# Fitting an antibody Fv to the strand edge of an arsenate reductase

An exposed β-strand surrounded by acidic side chains poses a mixed chemical problem. A binder must satisfy backbone hydrogen-bonding groups and cover nearby hydrophobic surface without stranding carboxylates away from water. The target here, an arsenate reductase from Flavobacteriales, presented such a site.

Target sequence: MIKVLHNNACSKSRAILEHLDENNVHFEIIDFIENPLSETELRTVVKKLNTDVKDLIRKNDPLFREKYCDKEYTEDEWIKILLESPSLMQRPILIKGSVAMIGRPIENVRFFIEK

Starting Fv: VH: EVQLVESGGGLVQPGGSLRLSCAASGFTFDDFSMNWVRQAPGKGLEWVGEIENFIPVITTHYAESVKGRFTISRDDSKNSLYLQMNSLKTEDTAVYYCARLPNYNVTRVSPGLRETPWGQGTTVTVSS VL: DIVMTQTPLSLSVTPGQPASISCKSSQSLLRSNGKNALNWVLQKPGQSPQRLIYEASNRDSGVPDRFSGSGSGTDFTLKISRVEAEDVGVYYCMQYRTGPTFGQGTKLEIK

Predicted structure:
């Protein structure tokens, strides 16, 4: 099963969901905006992505540009910012067992689903 | 086919302990949150608690009526859900169901995962 | 916890007549995707509970079209257009916007 961290307002994620349906891949959609992740959950996602937390920030988000773009933050500080403001996190994120990926581009997503 | 089978019910005195088991088959057990629901004689359904396996962070939640006395656990290698009941009271007398209920974090599932199976139940009687 | 209140708690219906069950929640069950986190569950005599309606208005497979669910937010209704003998049992609404909670149940009997 693939777990997808997603916000239903994101139209670009629809292509990924259609691809999952077409291939009969079992999936769950998790709305982390409506039901924010716990600190433990978020840190687990970051570990599975194998990435720096700062690279999960949506830099085109108005809140980032207004409040956070001119400052440096530690990894732990970015975690707290994402817990308080989940809208800043990149999506969709696909989770399959011990690994995860940002759900772009679709070519990489196809390979991730099939493995 | 998806199946849930409870066992371990019986007669116990107030203050006693009992452990219920639920054997799961027909689905990938470790992908899902699992729940216990109970029904006292002649009464309605009461949610007892859940054990989540989410991202896979395992967390438990309980109804206030059982908090501190009941413990939910799972063994994913055995496809098994457990309910350890301690300090039992007469008001804990009920049929106990294990169930796969919708997870409140999940807003959509693929069509093959929409089922919410219930077991047949196991009876616990707390009486002196 | 979200409190679920059902009315009526008991309903006695002549076969072929309609039935209506109301369910009210203490908080909105509407999700960001426009769906309501509400199911209708039937427990027939001597049986385990079974889902009839999911997301407030969608019938499960094998559920007759005389059953319909409606409502949004805090107010929900289950309707049976023509009650049949096989419909006897206890009907529960269940929310899952948070940890699940059930209404008190509505016992449906045939007159």
């Amino acid at each position: 099963m693939i777990k997808v961290l997603h916000n239903n307002a994101c139209s670009k994620s629809r292509a990924i969901l259609e691809h999952l349906d077409e291939n009969n891949v079992h999936f769950e959609i998790i709305d982390f905006i409506e039901n924010p992740l716990s600190e433990t959950e978020l840190r687990t996602v970051v570990k599975k992505l194998n990435t720096d937390v700062k690279d999960l920030i949506r830099k085109n988000d108005p809140l980032f540009r207004e409040k956070y773009c001119d400052k440096e933050y530690t990894e732990d500080e970015w975690i707290k910012i994402l817990l308080e403001s989940p809208s800043l996190m990149q999506r969709p994120i696909l989770i399959k067992g011990s690994v995860a990926m940002i759900g772009r581009p679709i070519e990489n997503v196809r390979f991730f689903i099939e493995k | 086919e998806v199946q849930l089978v409870e066992s371990g019910g019986g007669l116990v005195q107030p203050g006693g302990s009992l452990r219920l088991s639920c054997a799961a088959s027909g689905f990938t057990f470790d992908d899902f949150s699992m729940n216990w629901v109970r029904q006292a004689p002649g009464k309605g359904l009461e949610w007892v608690g859940e054990i989540e396996n989410f991202i896979p962070v395992i967390t438990t939640h309980y109804a206030e009526s059982v908090k501190g006395r009941f413990t939910i656990s799972r063994d994913d290698s055995k496809n098994s859900l457990y309910l350890q009941m301690n300090s039992l009271k007469t008001e804990d007398t009920a049929v106990y169901y294990c169930a796969r209920l919708p997870n409140y974090n999940v807003t959509r599932v693929s069509p093959g995962l929409r089922e919410t199976p219930w077991g047949q139940g196991t009876t616990v009687t707390v009486s002196s | 916890d979200i409190v679920m209140t059902q009315t009526p708690l008991s309903l006695s219906v002549t076969p072929g007549q309609p039935a209506s069950i109301s369910c009210k929640s203490s908080q909105s069950l509407l999700r960001s995707n426009g769906k309501n986190a509400l199911n209708w569950v039937l427990q027939k005599p001597g049986q385990s509970p079974q889902r009839l309606i999911y997301e407030a208005s969608n019938r499960d497979s094998g559920v007759p079209d005389r059953f319909s669910g409606s409502g949004s937010g805090t107010d929900f209704t289950l309707k049976i257009s023509r009650v049949e003998a096989e419909d006897v049992g206890v009907y529960y609404c269940m929310q899952y916007r948070t940890g699940p909670t059930f209404g008190q149940g509505t016992k449906l009997e045939i007159k």

All structures and binding outcomes described here were computed, not measured in experiments. Residues are numbered sequentially along each chain; antibody residues are marked VH or VL, and unmarked ones belong to the target.

In the starting model, CDR-H3 ran along the strand containing Phe27 and Ile29, CDR-H2 lay against the helix bearing Glu41, and VL met the loop at Glu34. Each variant was built from, and compared with, the best design so far, called the reference.

## 1. VH Thr107 to Ile and VL Arg97 to Tyr

VH Thr107 hydrogen-bonded to the Ile29 backbone through both its main chain and its hydroxyl, while VL Arg97 formed a salt bridge with Glu34. With both replaced, the variant ranked about level, and the reference stood.

VH Ile107 kept the main-chain bond and rested against Ile29 and Asp31, and VL Tyr97 hydrogen-bonded to Glu34. Added packing may have offset the lost polar interactions.

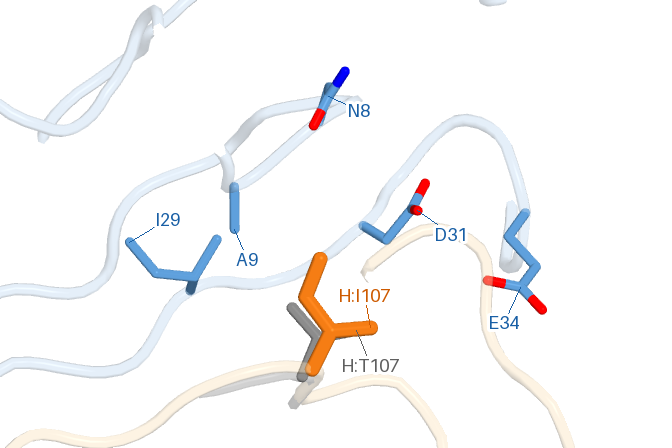
VH Thr107 to Ile, with the old side chain in gray, the new in orange, and target residues including Ile29 and Asp31 in blue. Dashes in these pictures mark polar contacts in a single prediction; only those that persist from model to model count as bonds in the text.

## 2. VH Val106 to Phe

VH Val106 lay against Glu28 on the target strand. Phenylalanine made the modelled interaction far weaker and was dropped.

The variant could not be placed reliably on the target, so its contacts were unknown. Possibly the ring was too bulky for a position where valine, a good strand former, let the backbones approach closely.

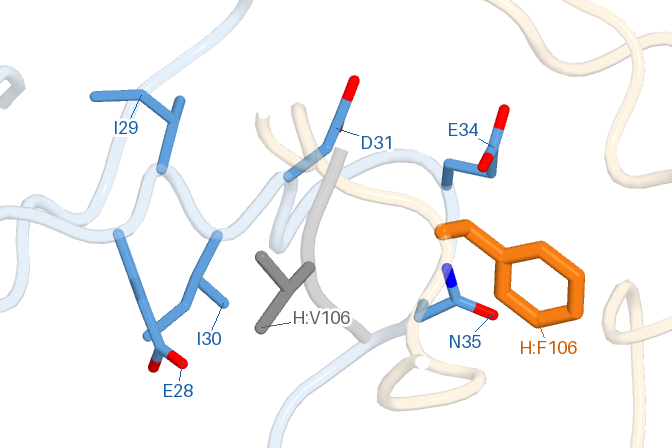
VH Val106 to Phe, laid onto the reference pose beside target Glu28, Ile29 and Ile30.

## 3. VH Asp30 to Ser and VH Phe54 to Leu

VH Asp30 had no persistent partner, whereas VH Phe54 touched Ile30, Leu37 and Glu41. The double variant ranked higher and became the reference.

VH Ser30 likewise made no lasting contact. VH Leu54 touched only Ile30, but neighbouring VH Ile55 now reached Glu41. The smaller side chain may have let CDR-H2 settle against the helix, or removing a negative charge may have suited the acidic site. Neither substitution was tested alone.

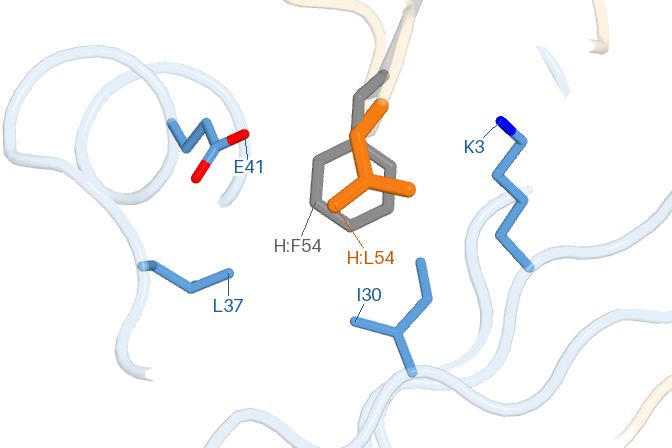
VH Phe54 to Leu, with target Ile30, Leu37 and Glu41.

## 4. VH Ser110 to Asn

VH Ser110 sat against His26 and Phe27, bonding to the Phe27 backbone through both main chain and side chain. The asparagine variant ranked lower, so serine stayed.

VH Asn110 preserved these interactions and added a hydrogen bond to the Val25 backbone, so the contacts did not explain the decline. An extra hydrogen bond need not repay the cost of desolvating and positioning a larger polar group.

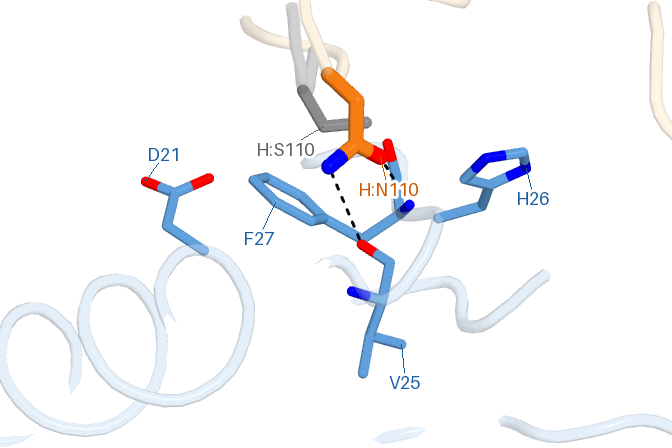
VH Ser110 to Asn, beside target Val25, His26 and Phe27.

## 5. VH Asn105 to Ile

The backbone of VH Asn105 paired with that of target Asp31. With isoleucine the modelled interaction got weaker, and the substitution was set aside.

VH Ile105 touched Ile30 and Asn35 but lost the backbone pairing. Among other shifts, VH Tyr104 exchanged its bond to Asn35 for one to Glu34. The new hydrophobic contact apparently could not compensate for disturbing the main chain.

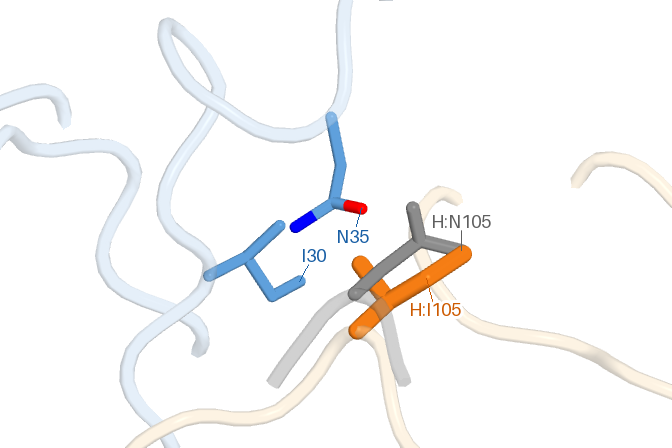
VH Asn105 to Ile, with target Ile30 and Asn35.

## 6. VH Asn105 to Arg

The same asparagine, with its backbone bond to target Asp31, was next replaced by arginine. The modelled interaction became far stronger, and this variant took over as the reference.

VH Arg105 retained the backbone bond, lay along Asn35 and formed a salt bridge with Glu41. A long, cationic side chain probably suited this position because it could reach the helix without displacing the main chain. It may also have eased repulsion between Glu41 and nearby VH Glu52.

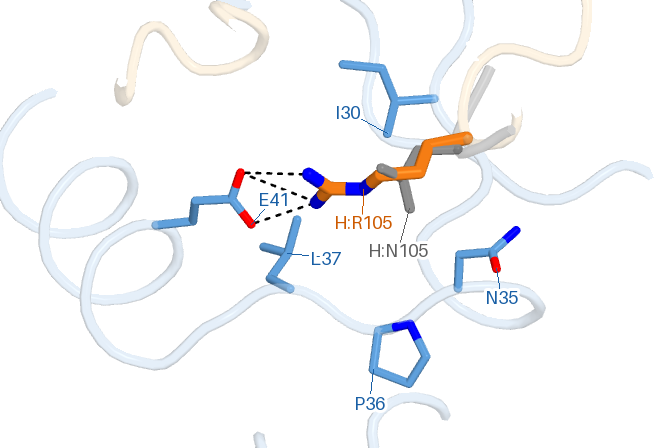
VH Asn105 to Arg, with target Asn35, Leu37 and Glu41.

## 7. VL Arg97 to His

VL Arg97 leaned on Glu34 and paired with its charge. Histidine left the ranking essentially unchanged and was not carried forward.

VL His97 only grazed Glu34, while VL Ser32 regained a hydrogen bond to it that had lapsed in the previous variant. Either this compensated, or the salt bridge contributed little, as is common for ion pairs exposed to water.

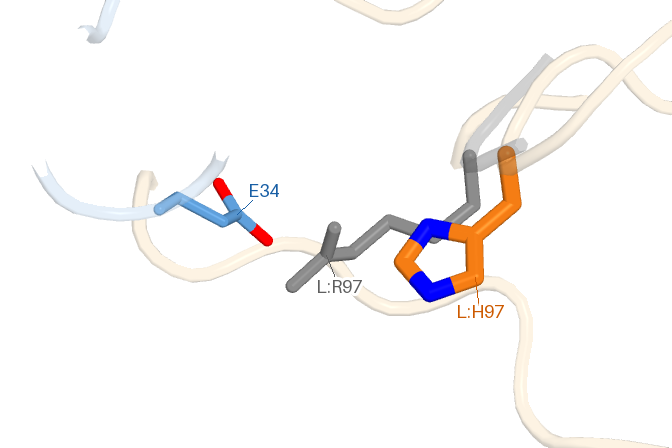
VL Arg97 to His, beside target Glu34.

## 8. VH Thr107 to Leu and VL Asn33 to Thr

VH Thr107 shared a backbone bond with Ile29, and VL Asn33 touched Asn8. Substituting both made no clear difference to the modelled interaction, and the reference was retained.

VH Leu107 kept the bond and contacted Ile29 and Asp31, and VL Thr33 still met Asn8, although VL Ser32 lost its bond to target Asp31. Together with variant 1, this suggested that the main chain mattered more than the side chain at VH position 107.

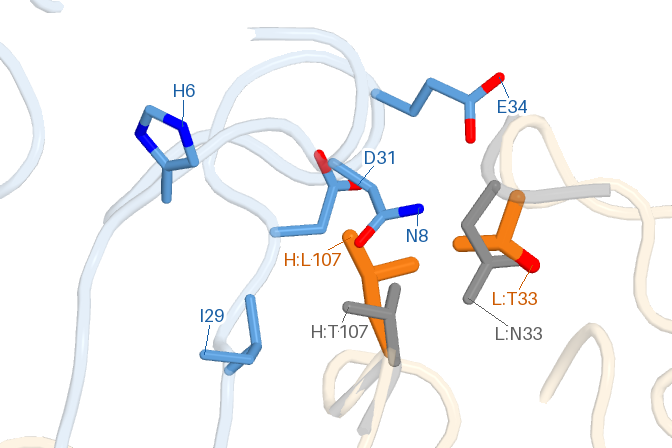
VH Thr107 to Leu and VL Asn33 to Thr, with target Asn8, Ile29 and Asp31.

## 9. VH Asp31 to Gly and VH Arg105 to Tyr

VH Asp31 touched Met1 and made a backbone hydrogen bond to Lys3, while VH Arg105 engaged target Asp31, Asn35 and Glu41. This variant ranked far lower and was discarded.

VH Gly31 held on to Lys3 but lost Met1. VH Tyr105 still touched Asn35, but with neither the salt bridge nor the backbone bond. Those losses were a plausible cause, though the reduced contact and greater flexibility of glycine could also have contributed.

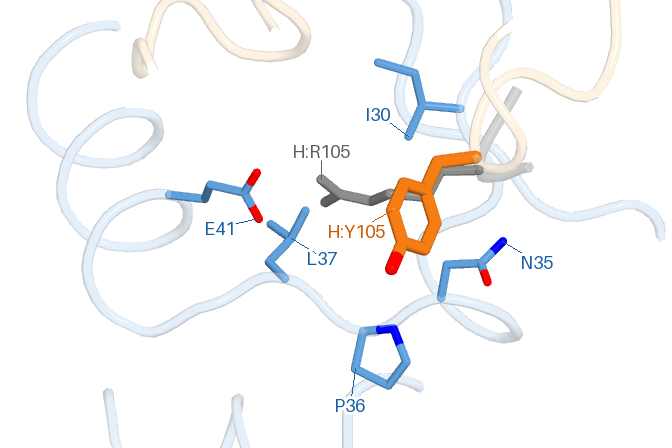
VH Arg105 to Tyr, with target Asn35, Leu37 and Glu41.

## 10. VH Arg108 to Tyr

VH Arg108 formed a salt bridge with Asp21, lay across Phe27 and Ile29, and paired with the Ile29 backbone. Tyrosine strengthened the modelled interaction, giving a new reference.

VH Tyr108 gave up the salt bridge but kept the other contacts, and elsewhere VH Ile55 reached Leu5. An aromatic ring probably covered the hydrophobic Phe27 and Ile29 side chains more effectively than a flexible, charged arginine.

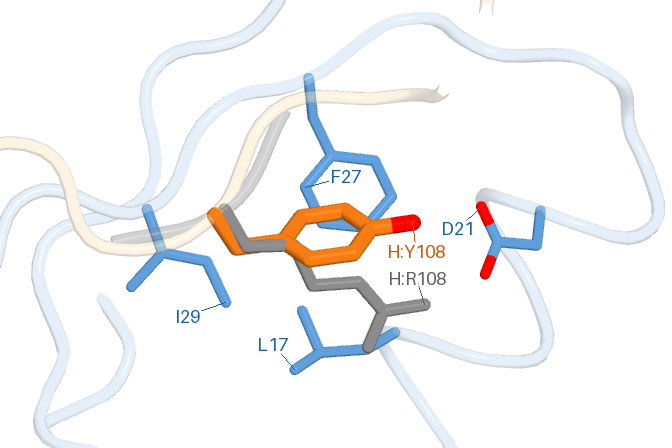
VH Arg108 to Tyr, with target Asp21, Phe27 and Ile29.

## 11. VH Ile55 to Leu

VH Ile55 nestled among Leu5, Leu37, Glu41, Thr44 and Ile95. The leucine variant ranked alongside the reference, and isoleucine was kept.

VH Leu55 exchanged Leu37 and Thr44 for Val45 while retaining the rest. This largely hydrophobic patch seemed to accept either aliphatic shape.

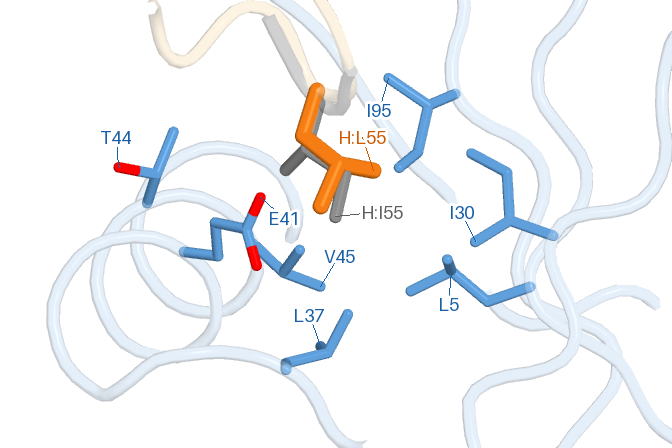
VH Ile55 to Leu, among target Leu5, Leu37, Thr44, Val45 and Ile95.

## 12. VH Arg105 to Trp

VH Arg105, which contacted Asn35, Glu41 and the backbone of target Asp31, was now replaced on its own. The modelled interaction weakened, so arginine remained.

VH Trp105 preserved the backbone bond and the Asn35 contact but could not form the salt bridge. Although contacts also shifted elsewhere, this supported the inference that charge pairing with Glu41 accounted for part of arginine's advantage.

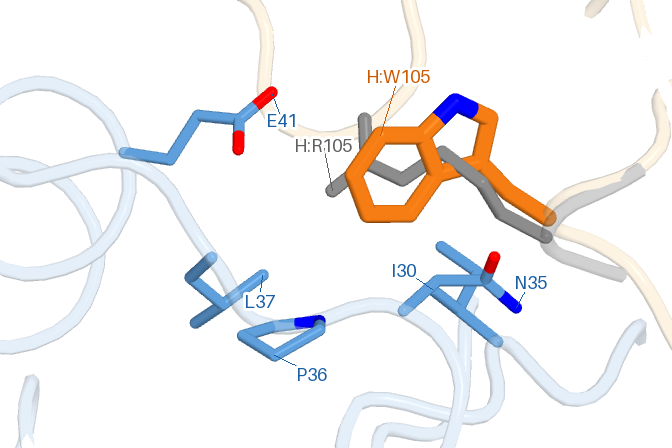
VH Arg105 to Trp, with target Asn35, Leu37 and Glu41.

## 13. VL Arg97 to Tyr

VL Arg97, still paired with Glu34, was changed to tyrosine without an accompanying substitution. The ranking hardly moved, and the reference stood.

VL Tyr97 made only marginal contact with Glu34. As with histidine, the salt bridge appeared dispensable.

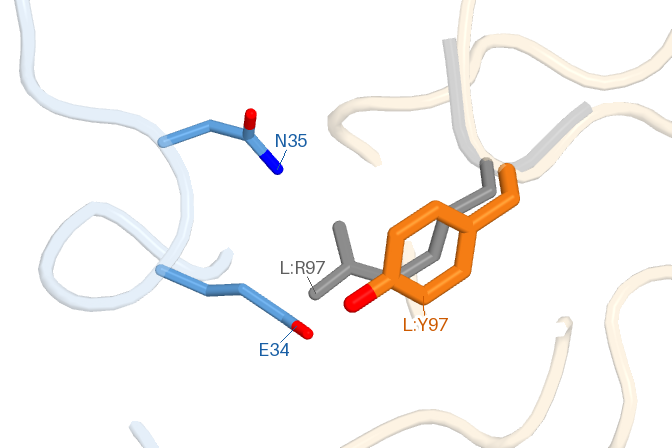
VL Arg97 to Tyr, beside target Glu34 and Asn35.

## 14. VH Asn53 to Asp

VH Asn53 only brushed Lys3. With aspartate the modelled interaction stayed about as strong, and the substitution was not adopted.

VH Asp53 remained at the fringe of Lys3 and formed no salt bridge, while VH Ile55 lost touch with Leu5. The opposite charges were presumably too loosely associated to help.

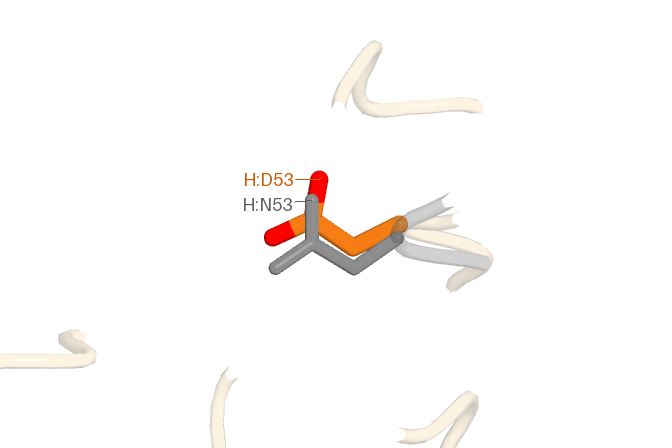
VH Asn53 to Asp, with no target residue near enough to be drawn.

## The final design and what the target favors

The best design was variant 10, which ranked far higher than the start and had a confidently predicted interface. It carried VH Asp30 to Ser, VH Phe54 to Leu, VH Asn105 to Arg and VH Arg108 to Tyr.

Final Fv: VH: EVQLVESGGGLVQPGGSLRLSCAASGFTFSDFSMNWVRQAPGKGLEWVGEIENLIPVITTHYAESVKGRFTISRDDSKNSLYLQMNSLKTEDTAVYYCARLPNYRVTYVSPGLRETPWGQGTTVTVSS VL: DIVMTQTPLSLSVTPGQPASISCKSSQSLLRSNGKNALNWVLQKPGQSPQRLIYEASNRDSGVPDRFSGSGSGTDFTLKISRVEAEDVGVYYCMQYRTGPTFGQGTKLEIK

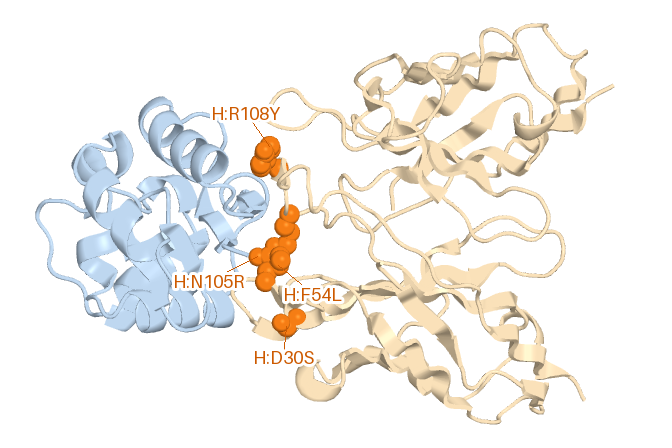
The final complex, with the target in pale blue, the binder in pale orange, and side chains that differ from the start as orange spheres.

The predictions favored a CDR-H3 whose backbone paired with target Asp31, Ile29 and Phe27 through VH positions 105, 107 and 110. On that framework they preferred arginine at VH 105 to reach Glu41, an aromatic ring at VH 108 over Phe27 and Ile29, and compact residues at VH 106 and 110. In CDR-H2, either isoleucine or leucine at VH 55 served the patch around Leu5 and Ile95, while VH Leu54 was favored in combination with VH Ser30.

Salt bridges appeared unequal in value: the one to Glu41 was worth keeping, whereas those to Asp21 and Glu34 could be given up. VH 53, VH 107, VL 33 and VL 97 tolerated the substitutions tried, some only tested in pairs. The predictions argued against a bulky ring at VH 106, asparagine at VH 110, and hydrophobic or aromatic residues at VH 105.